The surface this binder covers is a mostly helical patch of a bacterial HEPN domain-containing protein, where charged side chains lie among aromatic and small nonpolar ones. The binder is a 65-residue miniprotein that meets it with two helices. Every structure and outcome here is computed, so what is said about binding is a prediction and has not been measured.

The target sequence is MNSEPNINSVLRKAKYKLKTAHIDFENGQYDDAVSRAYYAVYHAMTAALLFKGQVYSSHARTIGAFNRDLIKSGVFPKNFTRMIHDLFDDRQLGDYDVDMSFEREIAEKNIKNAEMILSAVEKYLFG

The starting binder is SEELRRIRRGYRPEFSELLDEYFAALDADDEDRIDDLEDRLDEVGAIFDELAELIAAADAEEAAQ

Each mutant is made from, and compared with, the incumbent, meaning the best design so far. All changes are in the binder. The binder residues discussed are numbered below 50, and the target residues above 50.

Could you tell me whether Arg8Glu + Leu19Gly + Leu26Asn improves the predicted affinity of this binder? No, predicted affinity drops sharply. All three positions lie on the first helix. Arg8 forms a salt bridge with the target's Asp95, Leu19 rests against His85, Phe88 and Asp89, and Leu26 lies against Gly64 and Asn67 while its backbone hydrogen bonds to Lys72. The mutant cannot be placed reliably on the target. Charge repulsion and lost nonpolar surface are plausible causes, but no single change can be blamed.

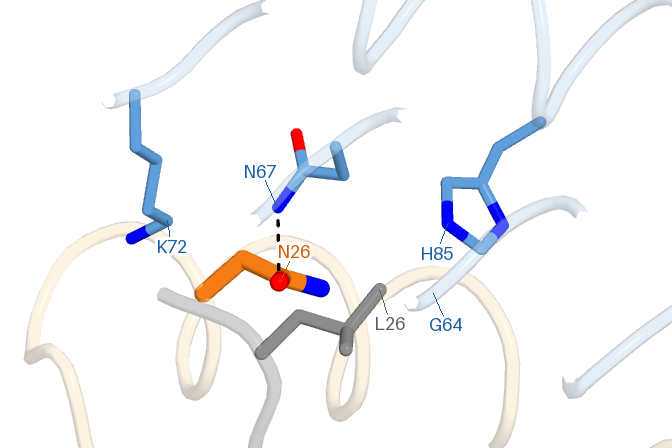
Leu26Asn is shown with the target's Gly64, Asn67, Lys72 and His85, with the old side chain in gray, the new one in orange and target residues in blue. Each close-up shows one of several predicted models, with close polar atoms joined by dashes; the text counts only contacts that most of the models share.

Is Asp27Ala predicted to strengthen or weaken binding? It is predicted to weaken it. Asp27, at the end of the first helix, hydrogen bonds to the target's Lys72 through its backbone, and the mutant has no dependable binding position. Alanine retains those backbone atoms, so the contact alone does not explain the result. Losing a negative charge near a lysine may contribute in this design.

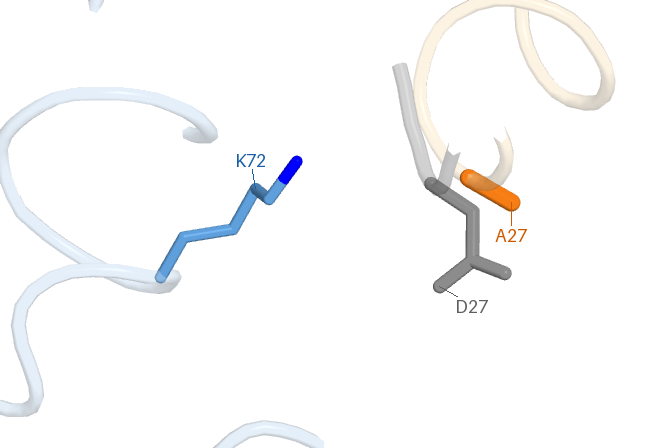
Asp27Ala is shown with the target's Lys72.

Is Ser16Phe likely to gain or lose affinity? It is expected to lose affinity. Ser16, midway along the first helix, hydrogen bonds to the target's Asp89. Phenylalanine cannot make that bond and needs much more room, either of which could explain why the modelled complex becomes uncertain.

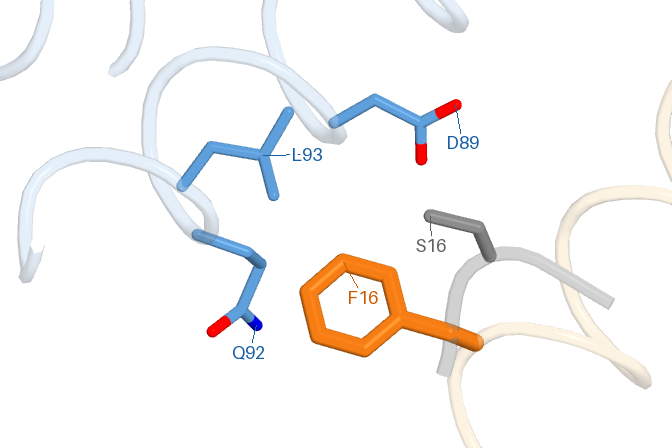
Ser16Phe is shown with the target's Asp89, Gln92 and Leu93.

Does Phe23Trp improve the predicted affinity? No, predicted affinity falls. Phe23, on the first helix, nestles against the target's Ile63, Thr81, Ile84 and His85. With tryptophan there, no convincing arrangement of the two proteins emerges. The larger double ring may be more than this site can accommodate.

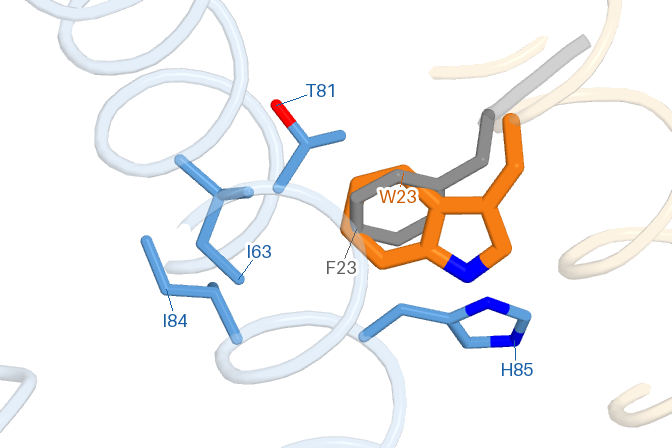
Phe23Trp is shown with the target's Ile63, Thr81, Ile84 and His85.

Should Leu19Asn strengthen or weaken binding? Neither, as predicted binding stays about the same. Leucine lies against the target's His85, Phe88 and Asp89, whereas asparagine keeps only the contact with Phe88. Both side chains branch at the same point, so a similar shape may be enough here despite the added polarity. The incumbent keeps its leucine.

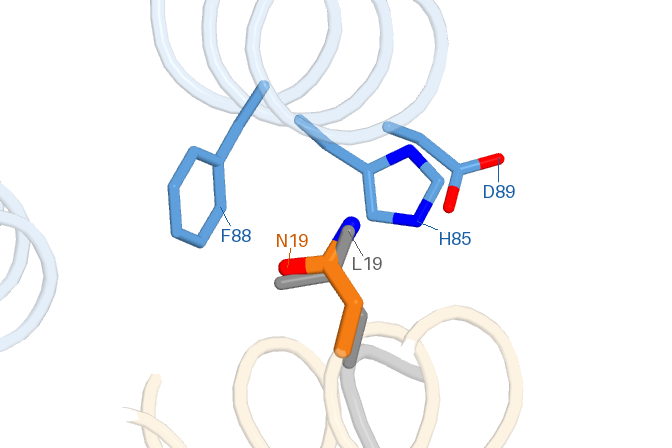
Leu19Asn is shown with the target's His85, Phe88 and Asp89.

Would you expect Gly45Thr to gain or lose affinity? It is predicted to gain affinity. Gly45, on the second helix, has no consistent contact with the target, while threonine just grazes His59, Phe88 and Arg91. The binder's Arg12 also comes to rest against Asp89. Such light contacts are an incomplete explanation, and replacing a flexible glycine may steady the helix as well. This mutant becomes the incumbent, and Thr45 is carried forward.

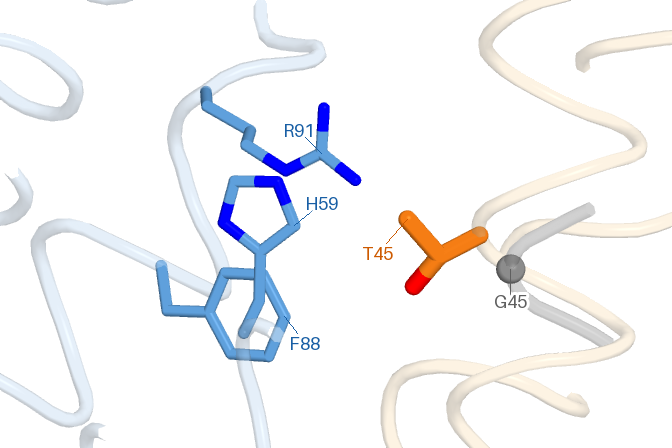
Gly45Thr is shown with the target's His59, Phe88 and Arg91.

Can you say whether Asp32Glu improves the predicted affinity? It does not, and predicted affinity is steady. Neither side chain at this position on the second helix engages the target consistently. The change preserves the charge and adds only a little length, so it probably disturbs little. It is not retained.

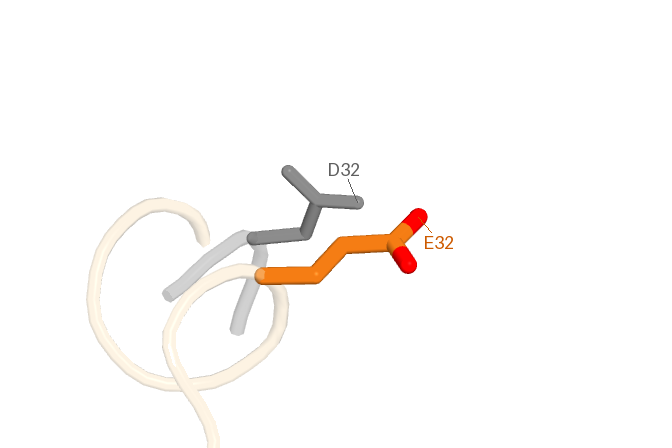
Asp32Glu is shown, with no target residue close enough to be drawn.

Is Leu19Met predicted to strengthen or weaken binding? It is predicted to weaken it greatly. Leucine sits against the target's His85, Phe88 and Asp89, but the methionine mutant finds no trustworthy position on the target. Since polar asparagine is tolerated here, hydrophobicity alone cannot be the requirement. A compact, branched side chain may fit where a longer, flexible one does not.

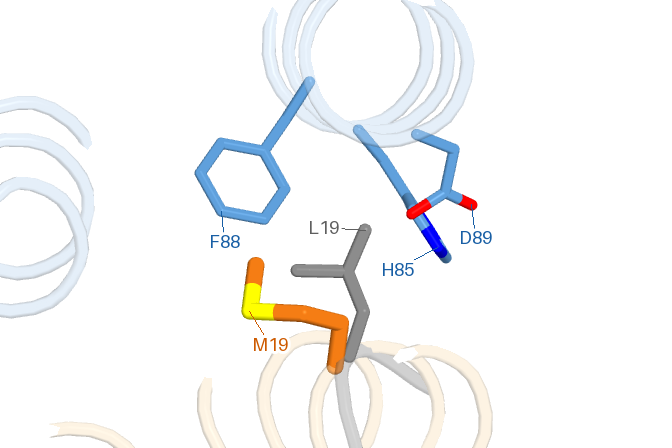
Leu19Met is shown with the target's His85, Phe88 and Asp89.

Is Glu17Arg + Phe23Ile + Asp27Ala likely to gain or lose affinity? It is expected to lose a great deal. On the first helix, Glu17 has no lasting target contact, Phe23 lies against Ile63, Thr81, Ile84 and His85, and the backbone of Asp27 bonds to Lys72. The mutant's placement is too uncertain to read new contacts. Asp27Ala has already been unfavorable alone, and Glu17Arg shifts the charge further toward positive, so this result says little about isoleucine itself.

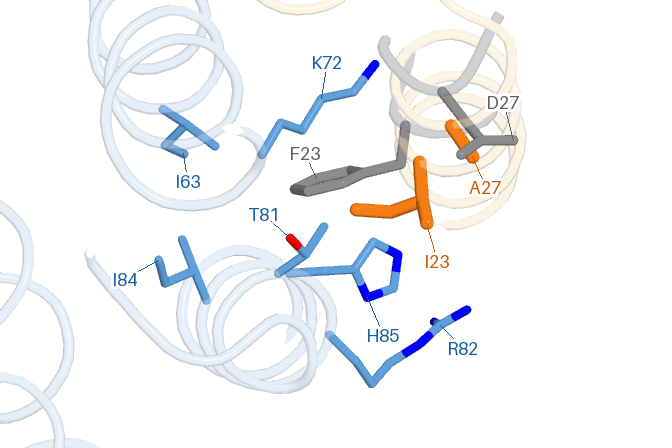
Phe23Ile and Asp27Ala are shown with the target's Ile63, Lys72, Thr81, Arg82, Ile84 and His85.

Does Glu14Leu + Tyr22His + Phe23Ile improve the predicted affinity? Yes, predicted affinity rises greatly. Position 14, on the first helix, has no regular target contact before or after. Further along, Tyr22 touches the target's Ala60 and hydrogen bonds to the backbone of Ala60 and Gly64, whereas His22 bonds to His85. Ile23 keeps contact with Thr81 and His85, giving up Ile63 and Ile84 but reaching Arg82.

Nearby, the binder's Asp20 trades its hydrogen bond with His85 for a salt bridge with Arg82. At the target's Arg61, the binder's Asp35 gains a backbone hydrogen bond and Asp42 loses a salt bridge. Two smaller side chains may let the first helix settle differently, though this mutant cannot apportion the credit. All three changes join Thr45 in the new incumbent.

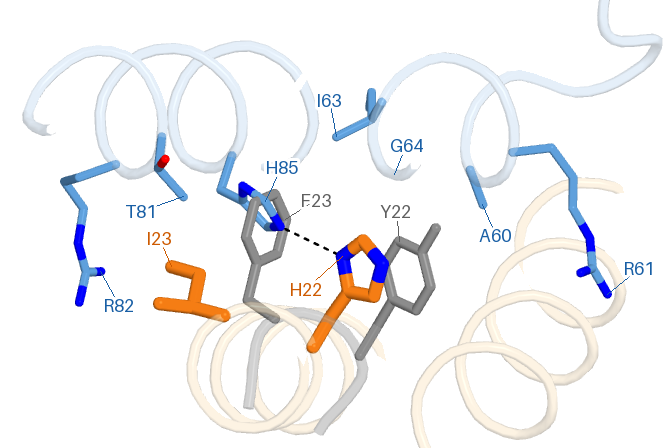
Phe23Ile and Tyr22His are shown with the target's Ala60, Arg61, Ile63, Gly64, Thr81, Arg82 and His85.

In this incumbent, should Asp27Ala strengthen or weaken binding? Neither, for predicted binding is about the same. Asp27 now forms a salt bridge with the target's Lys78, which alanine replaces with a faint contact with Lys72. The bridge is apparently dispensable, perhaps because the rest of the interface now holds more securely. The same change is unfavorable in the starting design, so its effect depends on the surrounding sequence. Asp27 stays.

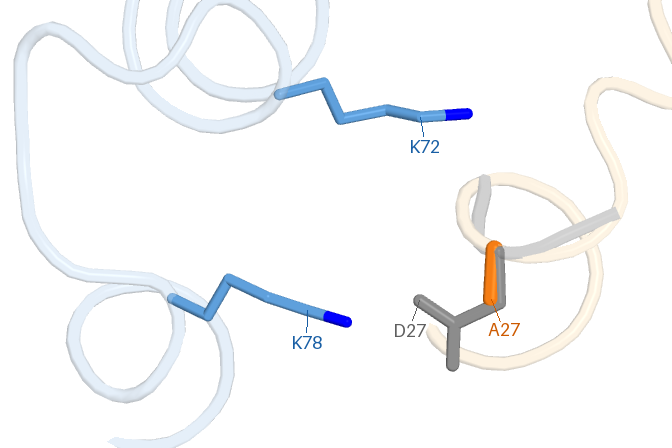
Asp27Ala is shown with the target's Lys72 and Lys78.

Would Phe15Tyr + His22Asp + Phe48Met be expected to gain or lose affinity? It is expected to lose heavily. On the first helix, Phe15 rests against the target's Phe88 and Asp89, and His22 hydrogen bonds to His85. Phe48, on the second, only brushes Gln92. No reliable complex is modelled for the mutant. An added hydroxyl beside Phe88 or a new charge beside His85 could be unwelcome, but the effects cannot be separated.

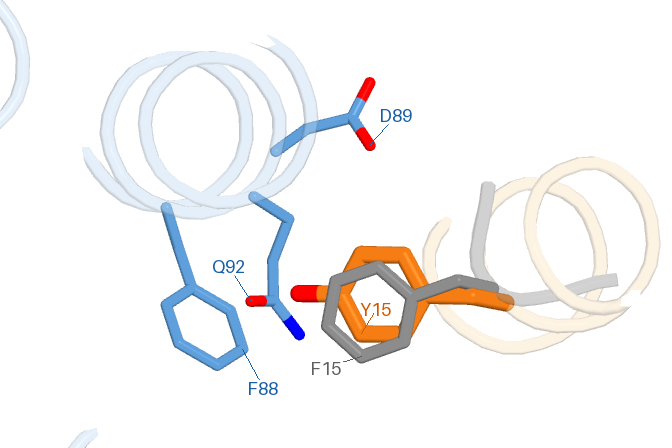
Phe15Tyr is shown with the target's Phe88, Asp89 and Gln92.

Could you tell me whether Ser16Ala + Ile23His + Asp27Glu improves the predicted affinity? No, predicted affinity falls steeply. Ala16 loses serine's hydrogen bond to the target's Asp89. His23 keeps isoleucine's neighbors and adds hydrogen bonds to Arg82 and His85, while Glu27 exchanges the Lys78 salt bridge for a backbone bond to Lys72. Elsewhere, the binder's Arg8 shifts toward Tyr96 and loses its salt bridge with Asp95, Arg9 leaves Asp95, and Phe15 leaves Asp89. The new bonds seem not to offset these losses along the helix.

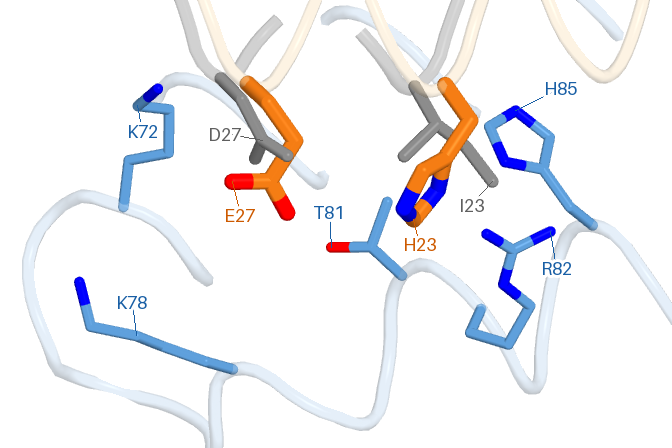
Ile23His and Asp27Glu are shown with the target's Lys72, Lys78, Thr81, Arg82 and His85.

Is Arg12Asn + Asp20Ile + Leu26Thr predicted to strengthen or weaken binding? It is predicted to weaken it severely. Arg12, on the first helix, forms a salt bridge with the target's Asp89 and hydrogen bonds to the backbone of Asp89 and Gln92. Asparagine instead touches Leu93 and bonds to Asp97. Ile20 loses the salt bridge with Arg82, and Thr26 keeps the backbone bond to Lys72 but leans on that lysine in place of Asn67. Removing complementary charges is a plausible cause, although none of these changes is tested alone.

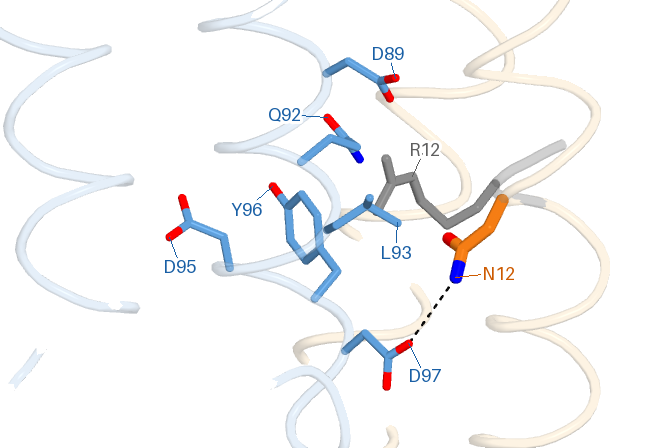
Arg12Asn is shown with the target's Asp89, Gln92, Leu93, Asp95, Tyr96 and Asp97.

Is Leu19Gly + Asp29Gln + Phe48Tyr likely to gain or lose affinity? It is expected to lose much of it. Glycine gives up leucine's contacts with the target's Phe88 and Asp89 and scarcely reaches His85. In the loop between the binder's helices, Gln29 still touches Lys72 but cannot form the salt bridge that Asp29 makes. Tyr48 sits more firmly against Gln92 than phenylalanine does. The binder's Arg12 and Asp27 gain salt bridges with Asp90 and Lys72 respectively, yet these may not make up for a gap and a more flexible helix at position 19.

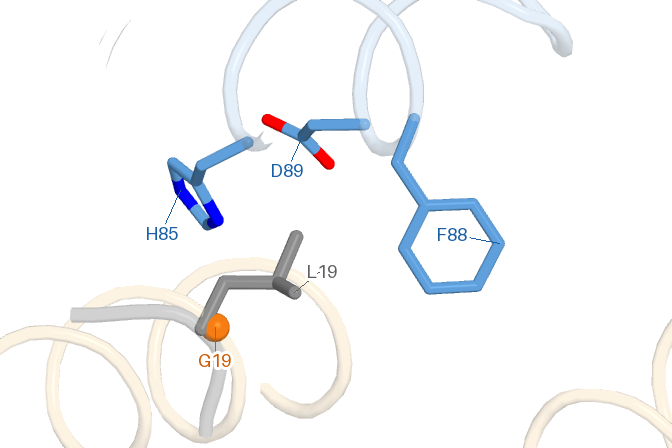
Leu19Gly is shown with the target's His85, Phe88 and Asp89.

Does Ile23Phe improve the predicted affinity? No, predicted affinity drops sharply. Both side chains lie against the target's Thr81, Arg82 and His85, so the visible differences are elsewhere. The binder's Arg8 loses its salt bridge with Asp95, Arg9 leaves Asp95, Phe15 moves from Asp89 to Gln92, and Asp20 regains its hydrogen bond to His85. The losses resemble those in the His23 mutant, suggesting that a ring here displaces the helix. This single reversal shows that the predictions prefer isoleucine when Leu14 and His22 are present.

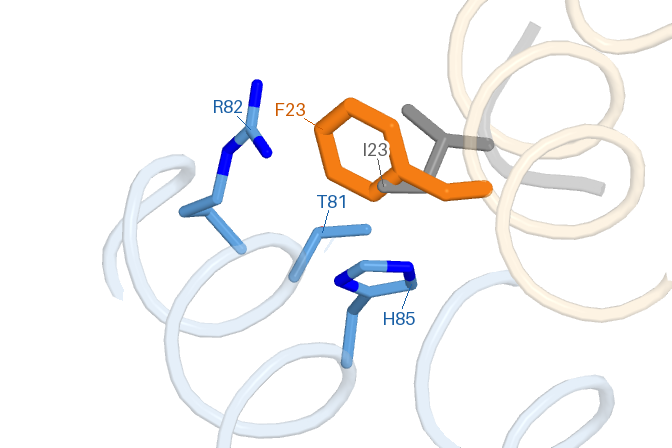
Ile23Phe is shown with the target's Thr81, Arg82 and His85.

Should Arg12Trp + Phe15Val + Asp29Tyr strengthen or weaken binding? It is predicted to weaken it greatly. Trp12 hydrogen bonds to the target's Asp89 and lies against Gln92 and Leu93, but it lacks arginine's salt bridge. Val15 loses Phe88 and only skims Asp89 and Gln92, and Tyr29 reduces the Lys72 salt bridge to a glancing contact. The binder's Arg8 and Arg9 also lose interactions with Asp95. Although its Asp27 and Asp49 gain bridges with Lys72 and Arg91, the combined loss of charge pairing and aromatic contact probably outweighs them.

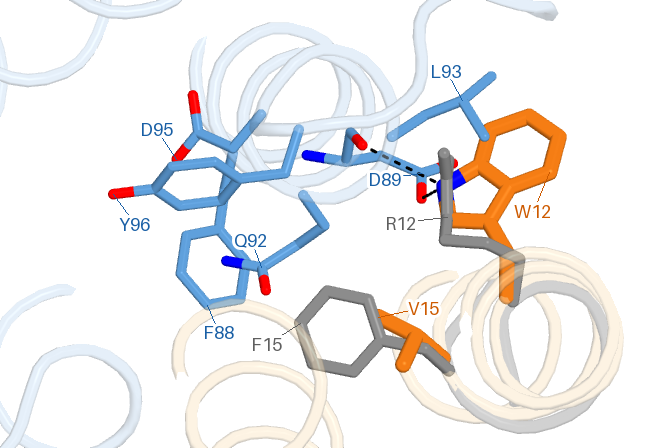
Arg12Trp and Phe15Val are shown with the target's Phe88, Asp89, Gln92, Leu93, Asp95 and Tyr96.

Would you expect Glu3Arg to gain or lose affinity? Neither, as predicted affinity holds. Position 3, near the start of the first helix, stays clear of the target with either side chain. That distance probably explains why even a charge reversal matters so little. The incumbent is unchanged.

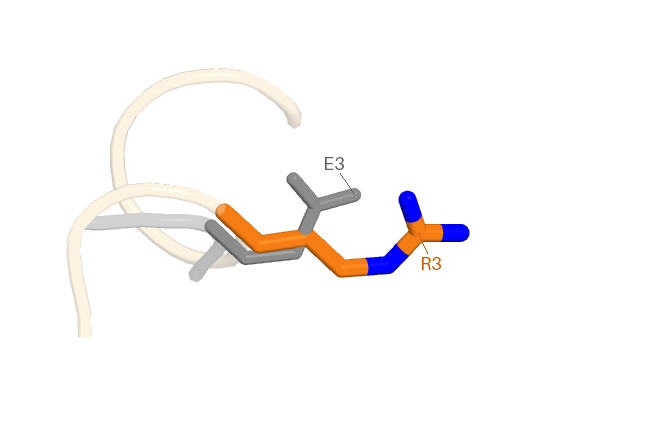
Glu3Arg is shown, with no target residue close enough to be drawn.

Can you say whether Phe15Arg improves the predicted affinity? No, predicted affinity declines. Phenylalanine rests against the target's Phe88 and Asp89. Arginine forms a salt bridge with Asp89 and hydrogen bonds to its backbone and to Gln92, while the binder's Arg12 gains a bridge with Asp90. However, Arg15 loses the Phe88 contact and brings a positive charge close to the target's Arg91. That repulsion and the missing ring contact may cost more than the polar bonds return.

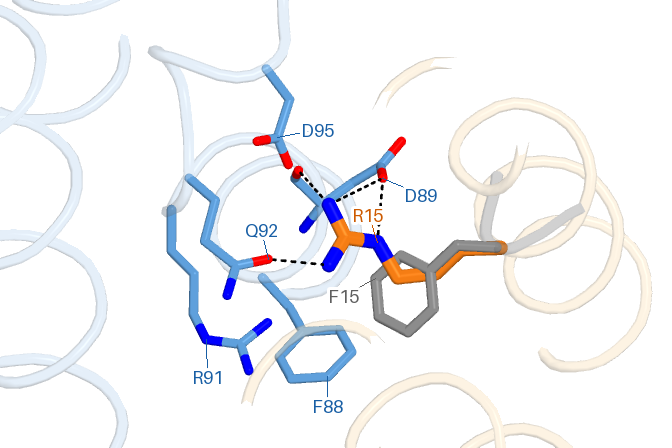
Phe15Arg is shown with the target's Phe88, Asp89, Arg91, Gln92 and Asp95.

The best design overall carries Glu14Leu + Tyr22His + Phe23Ile + Gly45Thr. Its interface is modelled with confidence, and it is predicted to bind far better than the starting binder.

Its sequence is SEELRRIRRGYRPLFSELLDEHIAALDADDEDRIDDLEDRLDEVTAIFDELAELIAAADAEEAAQ

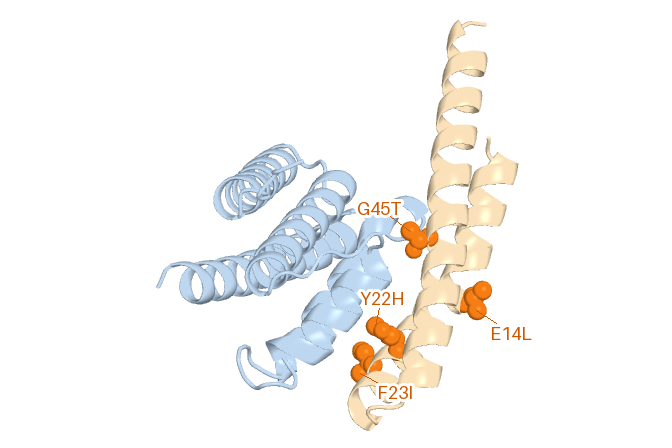
The final complex is shown with the target in pale blue, the binder in pale orange and the side chains that differ from the start as orange spheres.

Against this target, the predictions favor a first helix that fits closely along His85, Phe88 and Asp89. They prefer phenylalanine at binder position 15, a compact branched side chain at 19 and a small hydrogen-bonding serine at 16. Isoleucine at 23 suits Thr81, Arg82 and His85 when accompanied by His22 and Leu14, whose separate contributions remain unknown. On the second helix, threonine is favored over glycine at 45.

Around this center, the favored design matches charges, though most of these pairs are not tested individually. Its Arg8 and Arg12 meet the target's Asp95 and Asp89, its Asp20 and Asp29 meet Arg82 and Lys72, and its Asp35, Glu38 and Asp39 gather around Arg61. Positions 3 and 32 tolerate the changes tried, as does 27 in the final design. The predictions argue against rings at 16 or 23, methionine at 19 and arginine at 15, and they give no reason to trade a close fit for extra polar bonds.